Side-chain replacements in a minibinder for an archaeal adenylyltransferase

The target was an archaeal nicotinamide-nucleotide adenylyltransferase.

Target sequence: MAVGLYVGRFQPVHRGHVYAVNYVLERVDELVIGIGSAQFSHEPENPFTAGERFTMLRLALDEAGVDRRLYTIIPIPDTQVHSIWVAQVLSYTPRFNTVFTNDPLSRQLFSEAGFKVENIRFYRRAVYSATYVRDRILNGGNWEELVPEAVARYIKRIGGVERIRNLSKTDKVRGVKGKGVH

Starting binder sequence: MTKEERREAFDRLSELLEEFEEDPSEEIIEEILEIVRENPRWRYLAIDMVSIFADSEEGRELLRELRKIR

Computed backbone of the complex, before any changes:
């Protein structure tokens, strides 16, 4: 039985993530979806909790018609020591045999540990990243087109737009000296 | 349909959706619809990807046809 691993931050979930899940599921029988950096939330780069990101994944994949029996979602905290990252992942996850990632560090670490590692191809919308979603929220742009409709509704329902904007104001005051003293 | 054939069809659908975004045409619409009709599980993914550029007449036509697929 082929079981894949796909790790992302999902800050937030966007349409590219849904594509990636579908791509991987055409190559494996079951998928472990890891929510990386699970310990972070309420930061400009990490506005959402792991629980909120879990909910976004469930909503997005339900909307996409992905059978819940085909995947398991597991939050995985970061480690500060790269050489134990694979062991960290293995400690939180059920068994898998193929890792799907385009991240060079993850590819190297999992390859050294003896896992089959594959890229996710045809992910052209990847240039529209979670960073772009957050940036559009900050700039008043159309961020909703970048995420599944159910995710957009959820983000609004939990006050996520206001949260992102408020976190940016605090960061700008602290991190941009000229503007922060105005 | 074998696992490999289904994977190849998924990859072809992905290519067509990207081509459609850059150069919409009736031929691409029909090919997308053929694939999704044979693989209805991808209906929502196709709708999701097309929705970004549905302002064109071709995009609206494709969305309309995709929504007819169960």
């Amino acid at each position: 039985m082929a079981v894949g691993l796909y790790v992302g931050r999902f800050q937030p979930v966007h349409r590219g993530h849904v594509y990636a899940v579908n791509y991987v599921l055409e190559r494996v029988d079951e998928l472990v979806i890891g929510i990386g950096s699970a310990q972070f939330s309420h930061e400009p780069e990490n506005p959402f909790t792991a629980g909120e990101r879990f909910t976004m994944l469930r909503l997005a994949l339900d909307e996409a018609g992905v059978d819940r029996r085909l995947y398991t979602i597991i939050p995985i905290p970061d480690t500060q020591v790269h050489s134990i990252w694979v062991a960290q992942v293995l400690s939180y996850t059920p068994r898998f045999n193929t890792v799907f990632t385009n991240d060079p560090l993850s590819r190297q670490l999992f390859s050294e540990a003896g896992f089959k590692v594959e890229n996710i191809r045809f992910y052209r919308r990847a240039v529209y990243s979670a960073t772009y979603v957050r940036d559009r929220i900050l700039n008043g742009g159309n961020w909703e087109e970048l995420v599944p409709e159910a995710v957009a509704r959820y983000i609004k329902r939990i006050g996520g737009v206001e949260r992102i904007r408020n976190l940016s104001k605090t960061d700008k005051v602290r991190g941009v000296k000229g503007k922060g003293v105005h | 349909m074998t696992k490999e054939e289904r994977r190849e069809a998924f990859d072809r659908l992905s290519e067509l959706l990207e081509e459609f975004e850059e150069d919409p045409s009736e031929e691409i619409i029909e090919e997308i619809l053929e694939i999704v009709r044979e693989n209805p599980r991808w209906r929502y993914l196709a709708i999701d990807m097309v929705s970004i550029f549905a302002d064109s007449e071709e995009g609206r036509e494709l969305l309309r046809e995709l929504r007819k697929i169960r």

All structures and binding outcomes described here were computed, not measured.

The first variant carried D11K, replacing an aspartate in binder helix 1 that formed a salt bridge with target R27. The predicted effect was strongly negative, and the starting binder remained the parent sequence. The model could not place the variant reliably, probably because an attraction to R27 had become a repulsion.

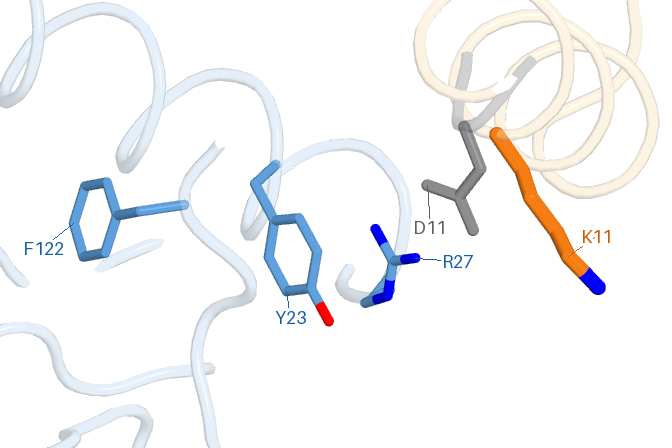
D11K near target Y23, R27 and F122, with the old side chain in gray, the new one in orange and target residues in blue. Dashes in these pictures mark polar contacts in a single prediction; a bond that most other predictions lack is treated as absent in the text.

F10W enlarged a helix 1 ring that lay against target Y19, N22, Y23 and E26. This variant came out far behind in the prediction and was dropped. No dependable bound arrangement emerged, which suggested that the space among those residues was too tight for an indole.

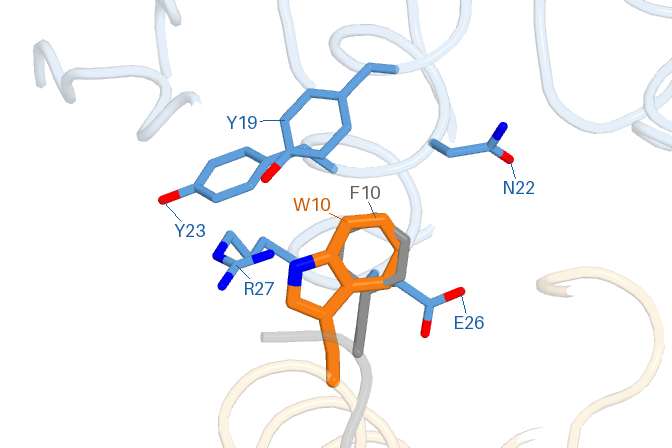
F10W with target Y19, N22, Y23, E26 and R27.

D11F exchanged the binder's salt-bridge partner for target R27 for an aromatic residue. By the model, it was less likely to bind, and D11 stayed. The ring only grazed target R121, while binder R7 gained a hydrogen bond to the backbone of target E26. Neither seemed to repay the lost charge pair.

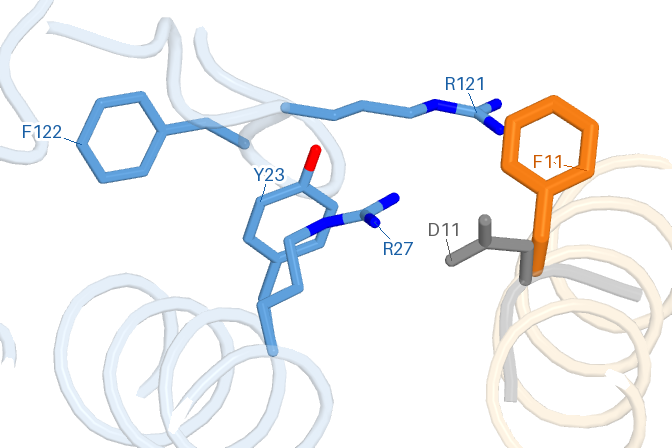
D11F with target Y23, R27, R121 and F122.

R7D and E18L came together in helix 1. R7 had rested on target R27 despite their like charges, and E18 had brushed target F122 and R124. The predicted effect was large and negative, so neither was kept. With no convincing complex to inspect, the loss could not be assigned to either replacement.

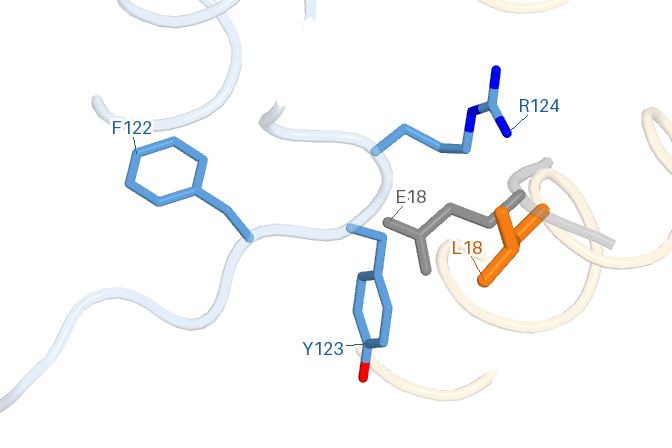
E18L with target F122, Y123 and R124.

E15W and E18W replaced two helix 1 glutamates, the first without a lasting target contact and the second just reaching target F122 and R124. The pair fell behind the parent sequence in the prediction. Both tryptophans lay against target Y123, W18 also met target R124, and binder E22 formed a salt bridge with that arginine. However, binder S14 lost its hydrogen bond to target Y19, so the bulky rings may have shifted the helix.

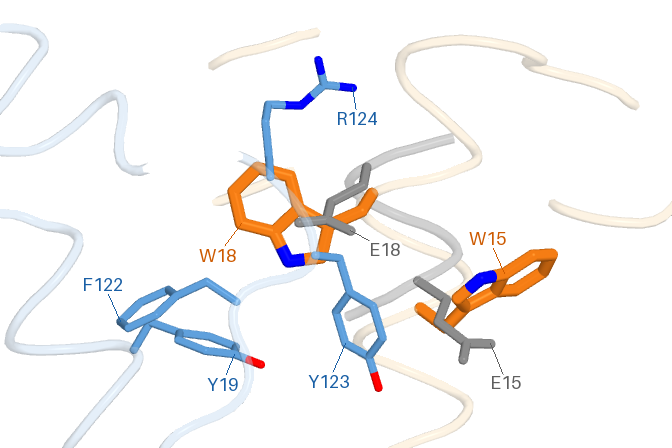
E15W and E18W with target Y19, F122, Y123 and R124.

K3S removed a lysine near the start of helix 1 that paired with target D29. The prediction was essentially unchanged, and K3 was retained. Serine made no persistent contact, but binder R7, S14 and Y44 gained packing against target E26, R121 and G65, respectively. These contacts may have offset the missing salt bridge.

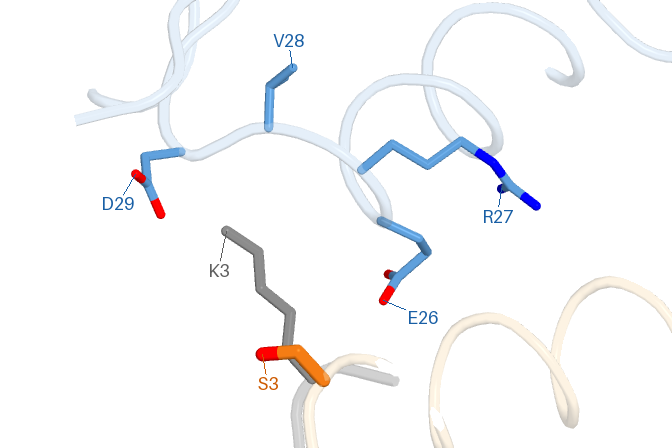
K3S with target E26, R27, V28 and D29.

D48I altered helix 3, where the aspartate had a salt bridge, packing and a backbone hydrogen bond with target R15, but also sat near the negative charge of target E63. The variant was far more likely to bind, by the model, and became the parent sequence. Isoleucine kept the backbone bond and packing with R15 and added contact with target V18. Relief of repulsion and better nonpolar packing probably outweighed the salt bridge.

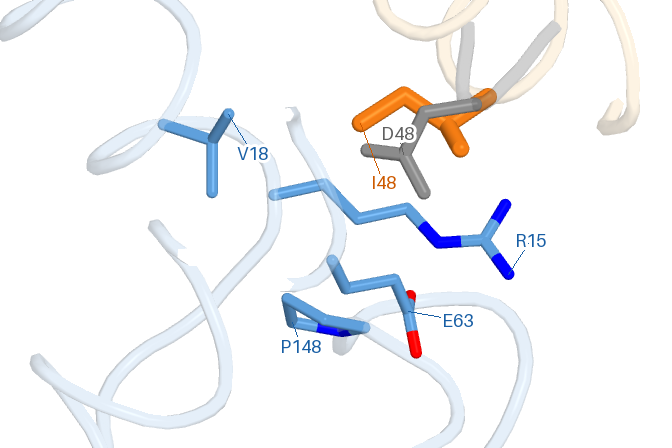
D48I with target R15, V18, E63 and P148.

R41N and L45I followed in helix 3. In the new parent, R41 only skimmed target E26, while L45 sat against target V18, Y19 and N22. The prediction put this variant far behind, and it was discarded. N41 had no regular partner, I45 kept the leucine's neighbors, and binder Y44 and M49 picked up target V18 and Y19, respectively. The contacts did not explain the decline.

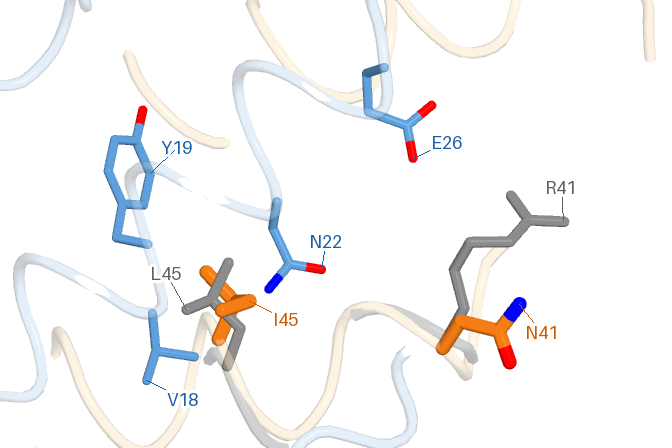
R41N and L45I with target V18, Y19, N22 and E26.

R7K was combined with I52L. R7 had lain against target R27, and I52, in a binder loop, against target E145. The predicted effect was neutral, leaving the parent sequence in place. K7 still met R27, and L52 reached target Y128 and L146 as well as E145. Binder R41 gained a salt bridge to target E26 while binder R6 lost its packing there, so gains and losses may have cancelled.

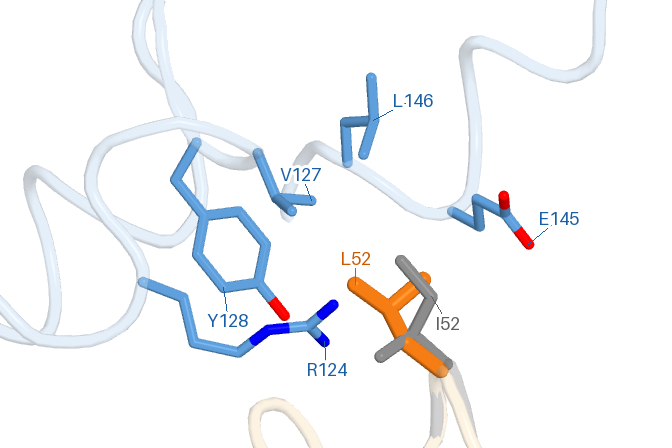
I52L with target R124, V127, Y128, E145 and L146.

M49F replaced a helix 3 methionine that touched target R15, Y123 and Y128. The model rated it much less likely to bind, and it was not kept. Phenylalanine traded Y123 for target Y19, and binder I48 lost contact with target V18. The rigid ring may have disturbed the seating of its neighbor.

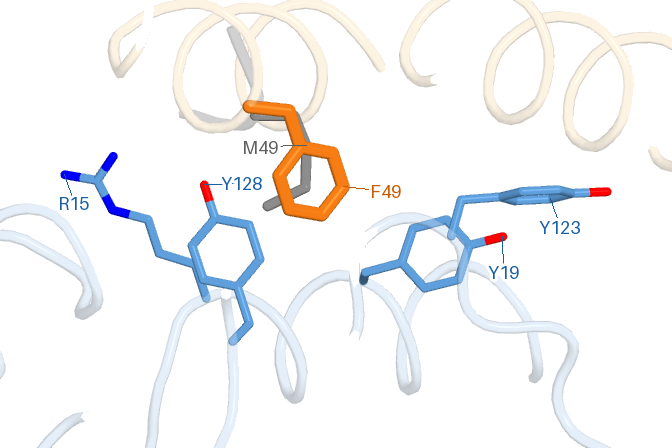
M49F with target R15, Y19, Y123 and Y128.

D11S put a small neutral side chain in place of the aspartate paired with target R27. It came out far behind in the prediction. Serine scarcely reached R27, and binder M49 came away from target R15. Basic, aromatic and small polar replacements had now all lost to D11, pointing to its salt bridge as the important feature.

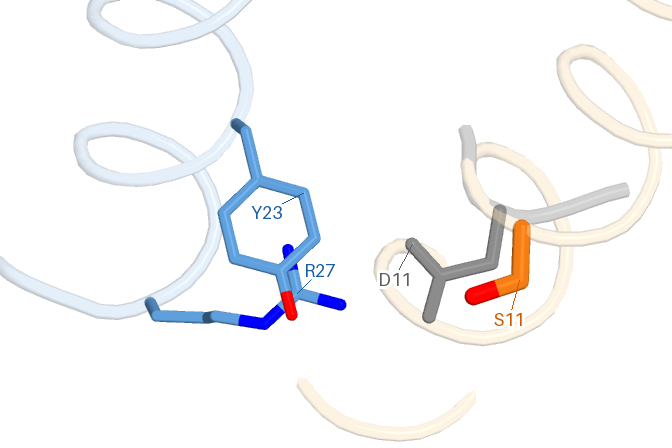
D11S with target Y23 and R27.

R43K and M49L were made together in helix 3. R43 had no sustained target contact, whereas M49 met target R15, Y123 and Y128. The predicted effect was positive, and both joined D48I in the parent sequence. K43 remained free and L49 kept only Y123, but binder I48 gained target E63 and A64, and binder S51 hydrogen-bonded to R15. Binder Y44 and L45 let go of target E63 and Y19, respectively. The helix may have settled more favorably, though neither replacement was tested alone.

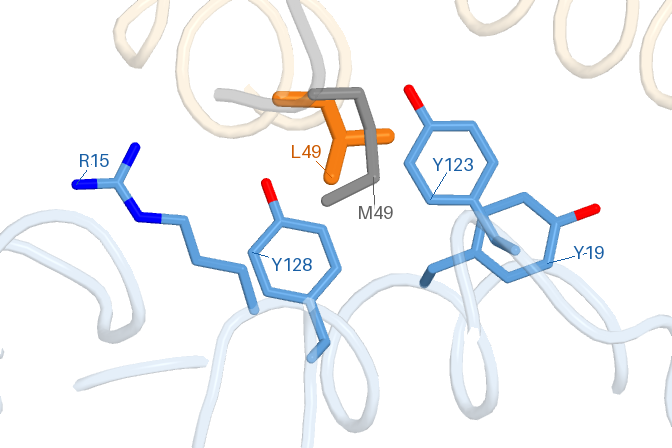
M49L with target R15, Y19, Y123 and Y128.

E21Q and S51Q changed a helix 1 glutamate salt-bridged to target R124 and the helix 3 serine bonded to target R15. The variant came out behind in the prediction and was set aside. Q21 met R124 through packing and a hydrogen bond, while Q51 kept the bond to R15 and touched target E149. Losing the charge pair was a plausible cost.

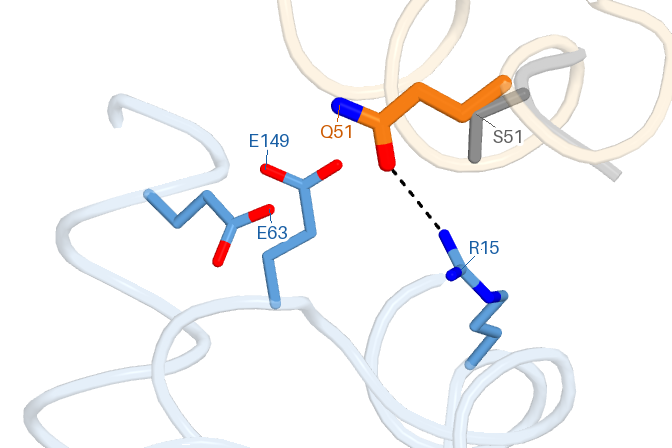
S51Q, from the paired variant, with target R15, E63 and E149.

E31Q, at a helix 2 position with no regular target partner, accompanied Y44G, which removed a helix 3 ring resting on target A64. The variant finished level with the parent sequence in the prediction and was not adopted. Q31 stayed out of contact, G44 only grazed target E63 and A64, and binder L45 regained target Y19. The ring appeared dispensable in this setting.

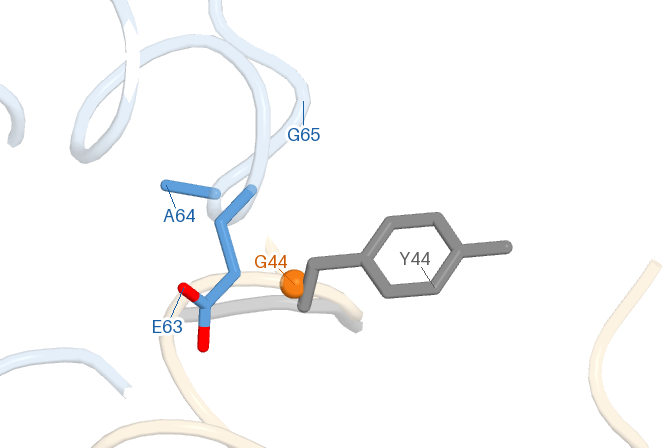
Y44G with target E63, A64 and G65.

S51Q was then made alone, again replacing the serine bonded to target R15. By the model, binding was about as likely as before, and S51 stayed. Glutamine kept that bond and added packing and a hydrogen bond with target E149, to no evident benefit. This implicated E21Q in the earlier pair's decline.

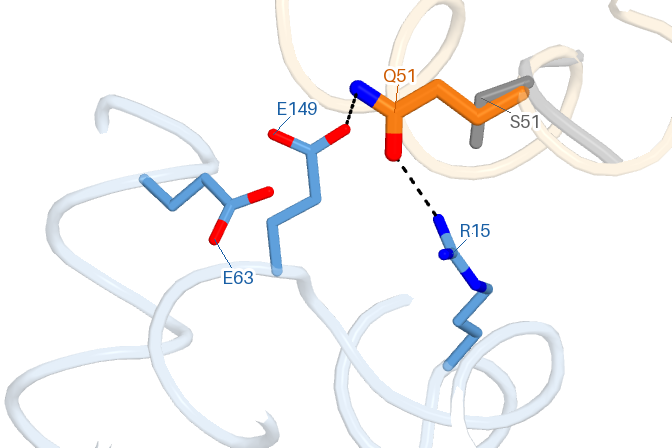
S51Q alone with target R15, E63 and E149.

E18D and L49K changed two binder residues that lay against target Y123. In this parent, E18 also formed a salt bridge with target R121, and both touched target R124 and hydrogen-bonded to its backbone. The predicted effect was strongly negative, and neither was carried forward. The model found no reliable placement. Aspartate may have been too short, or lysine may have brought an unwelcome charge near target R15, but the two effects could not be separated.

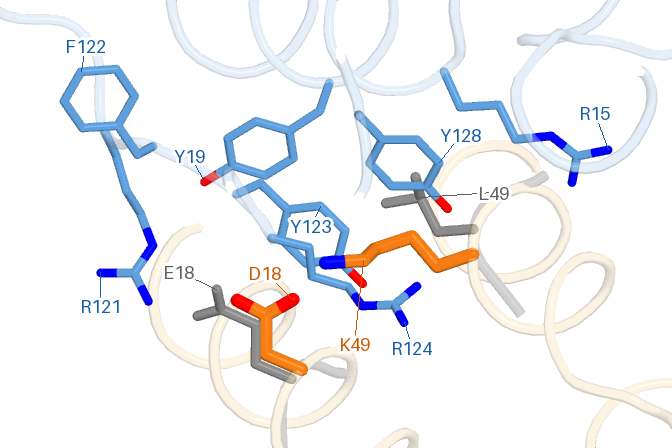
E18D and L49K laid onto the parent's pose, with target R15, Y19, R121, F122, Y123, R124 and Y128.

The best design overall carried R43K, D48I and M49L. It came out far ahead of the starting binder in the prediction, with a confidently modelled interface.

Final binder sequence: MTKEERREAFDRLSELLEEFEEDPSEEIIEEILEIVRENPRWKYLAIILVSIFADSEEGRELLRELRKIR

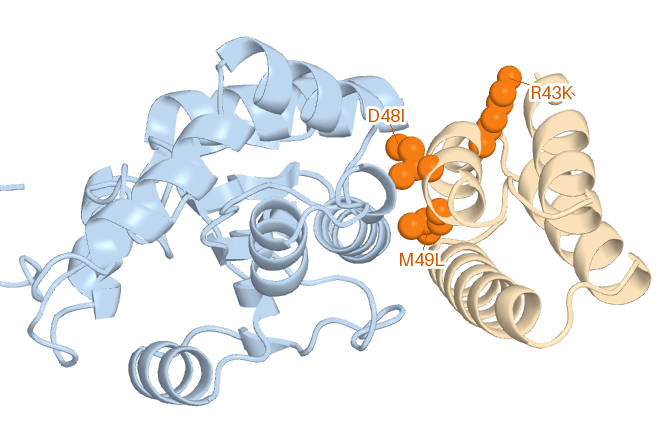
The final complex, with the target in pale blue, the binder in pale orange and side chains that differ from the start as orange spheres.

For this target, the predictions favored acidic side chains along binder helix 1 facing the target's arginines. The evidence was strongest for D11 with target R27, and less direct for E21 with target R124 and E18 with target R121. The same helix set F10 among target Y19, N22, Y23 and E26, with binder S14 hydrogen-bonded to Y19. On helix 3, the predictions favored medium-sized aliphatic residues: L45 against target V18 and N22, L49 against target Y123, and especially I48 beside target R15 and E63.

Binder positions 3, 44, 51 and 52 tolerated the replacements tried. The predictions disfavored an acid at 48, loss of the acid at 11, tryptophan at 10, phenylalanine at 49 and paired tryptophans at 15 and 18. Matching local charge and side-chain size appeared to matter more than adding contacts.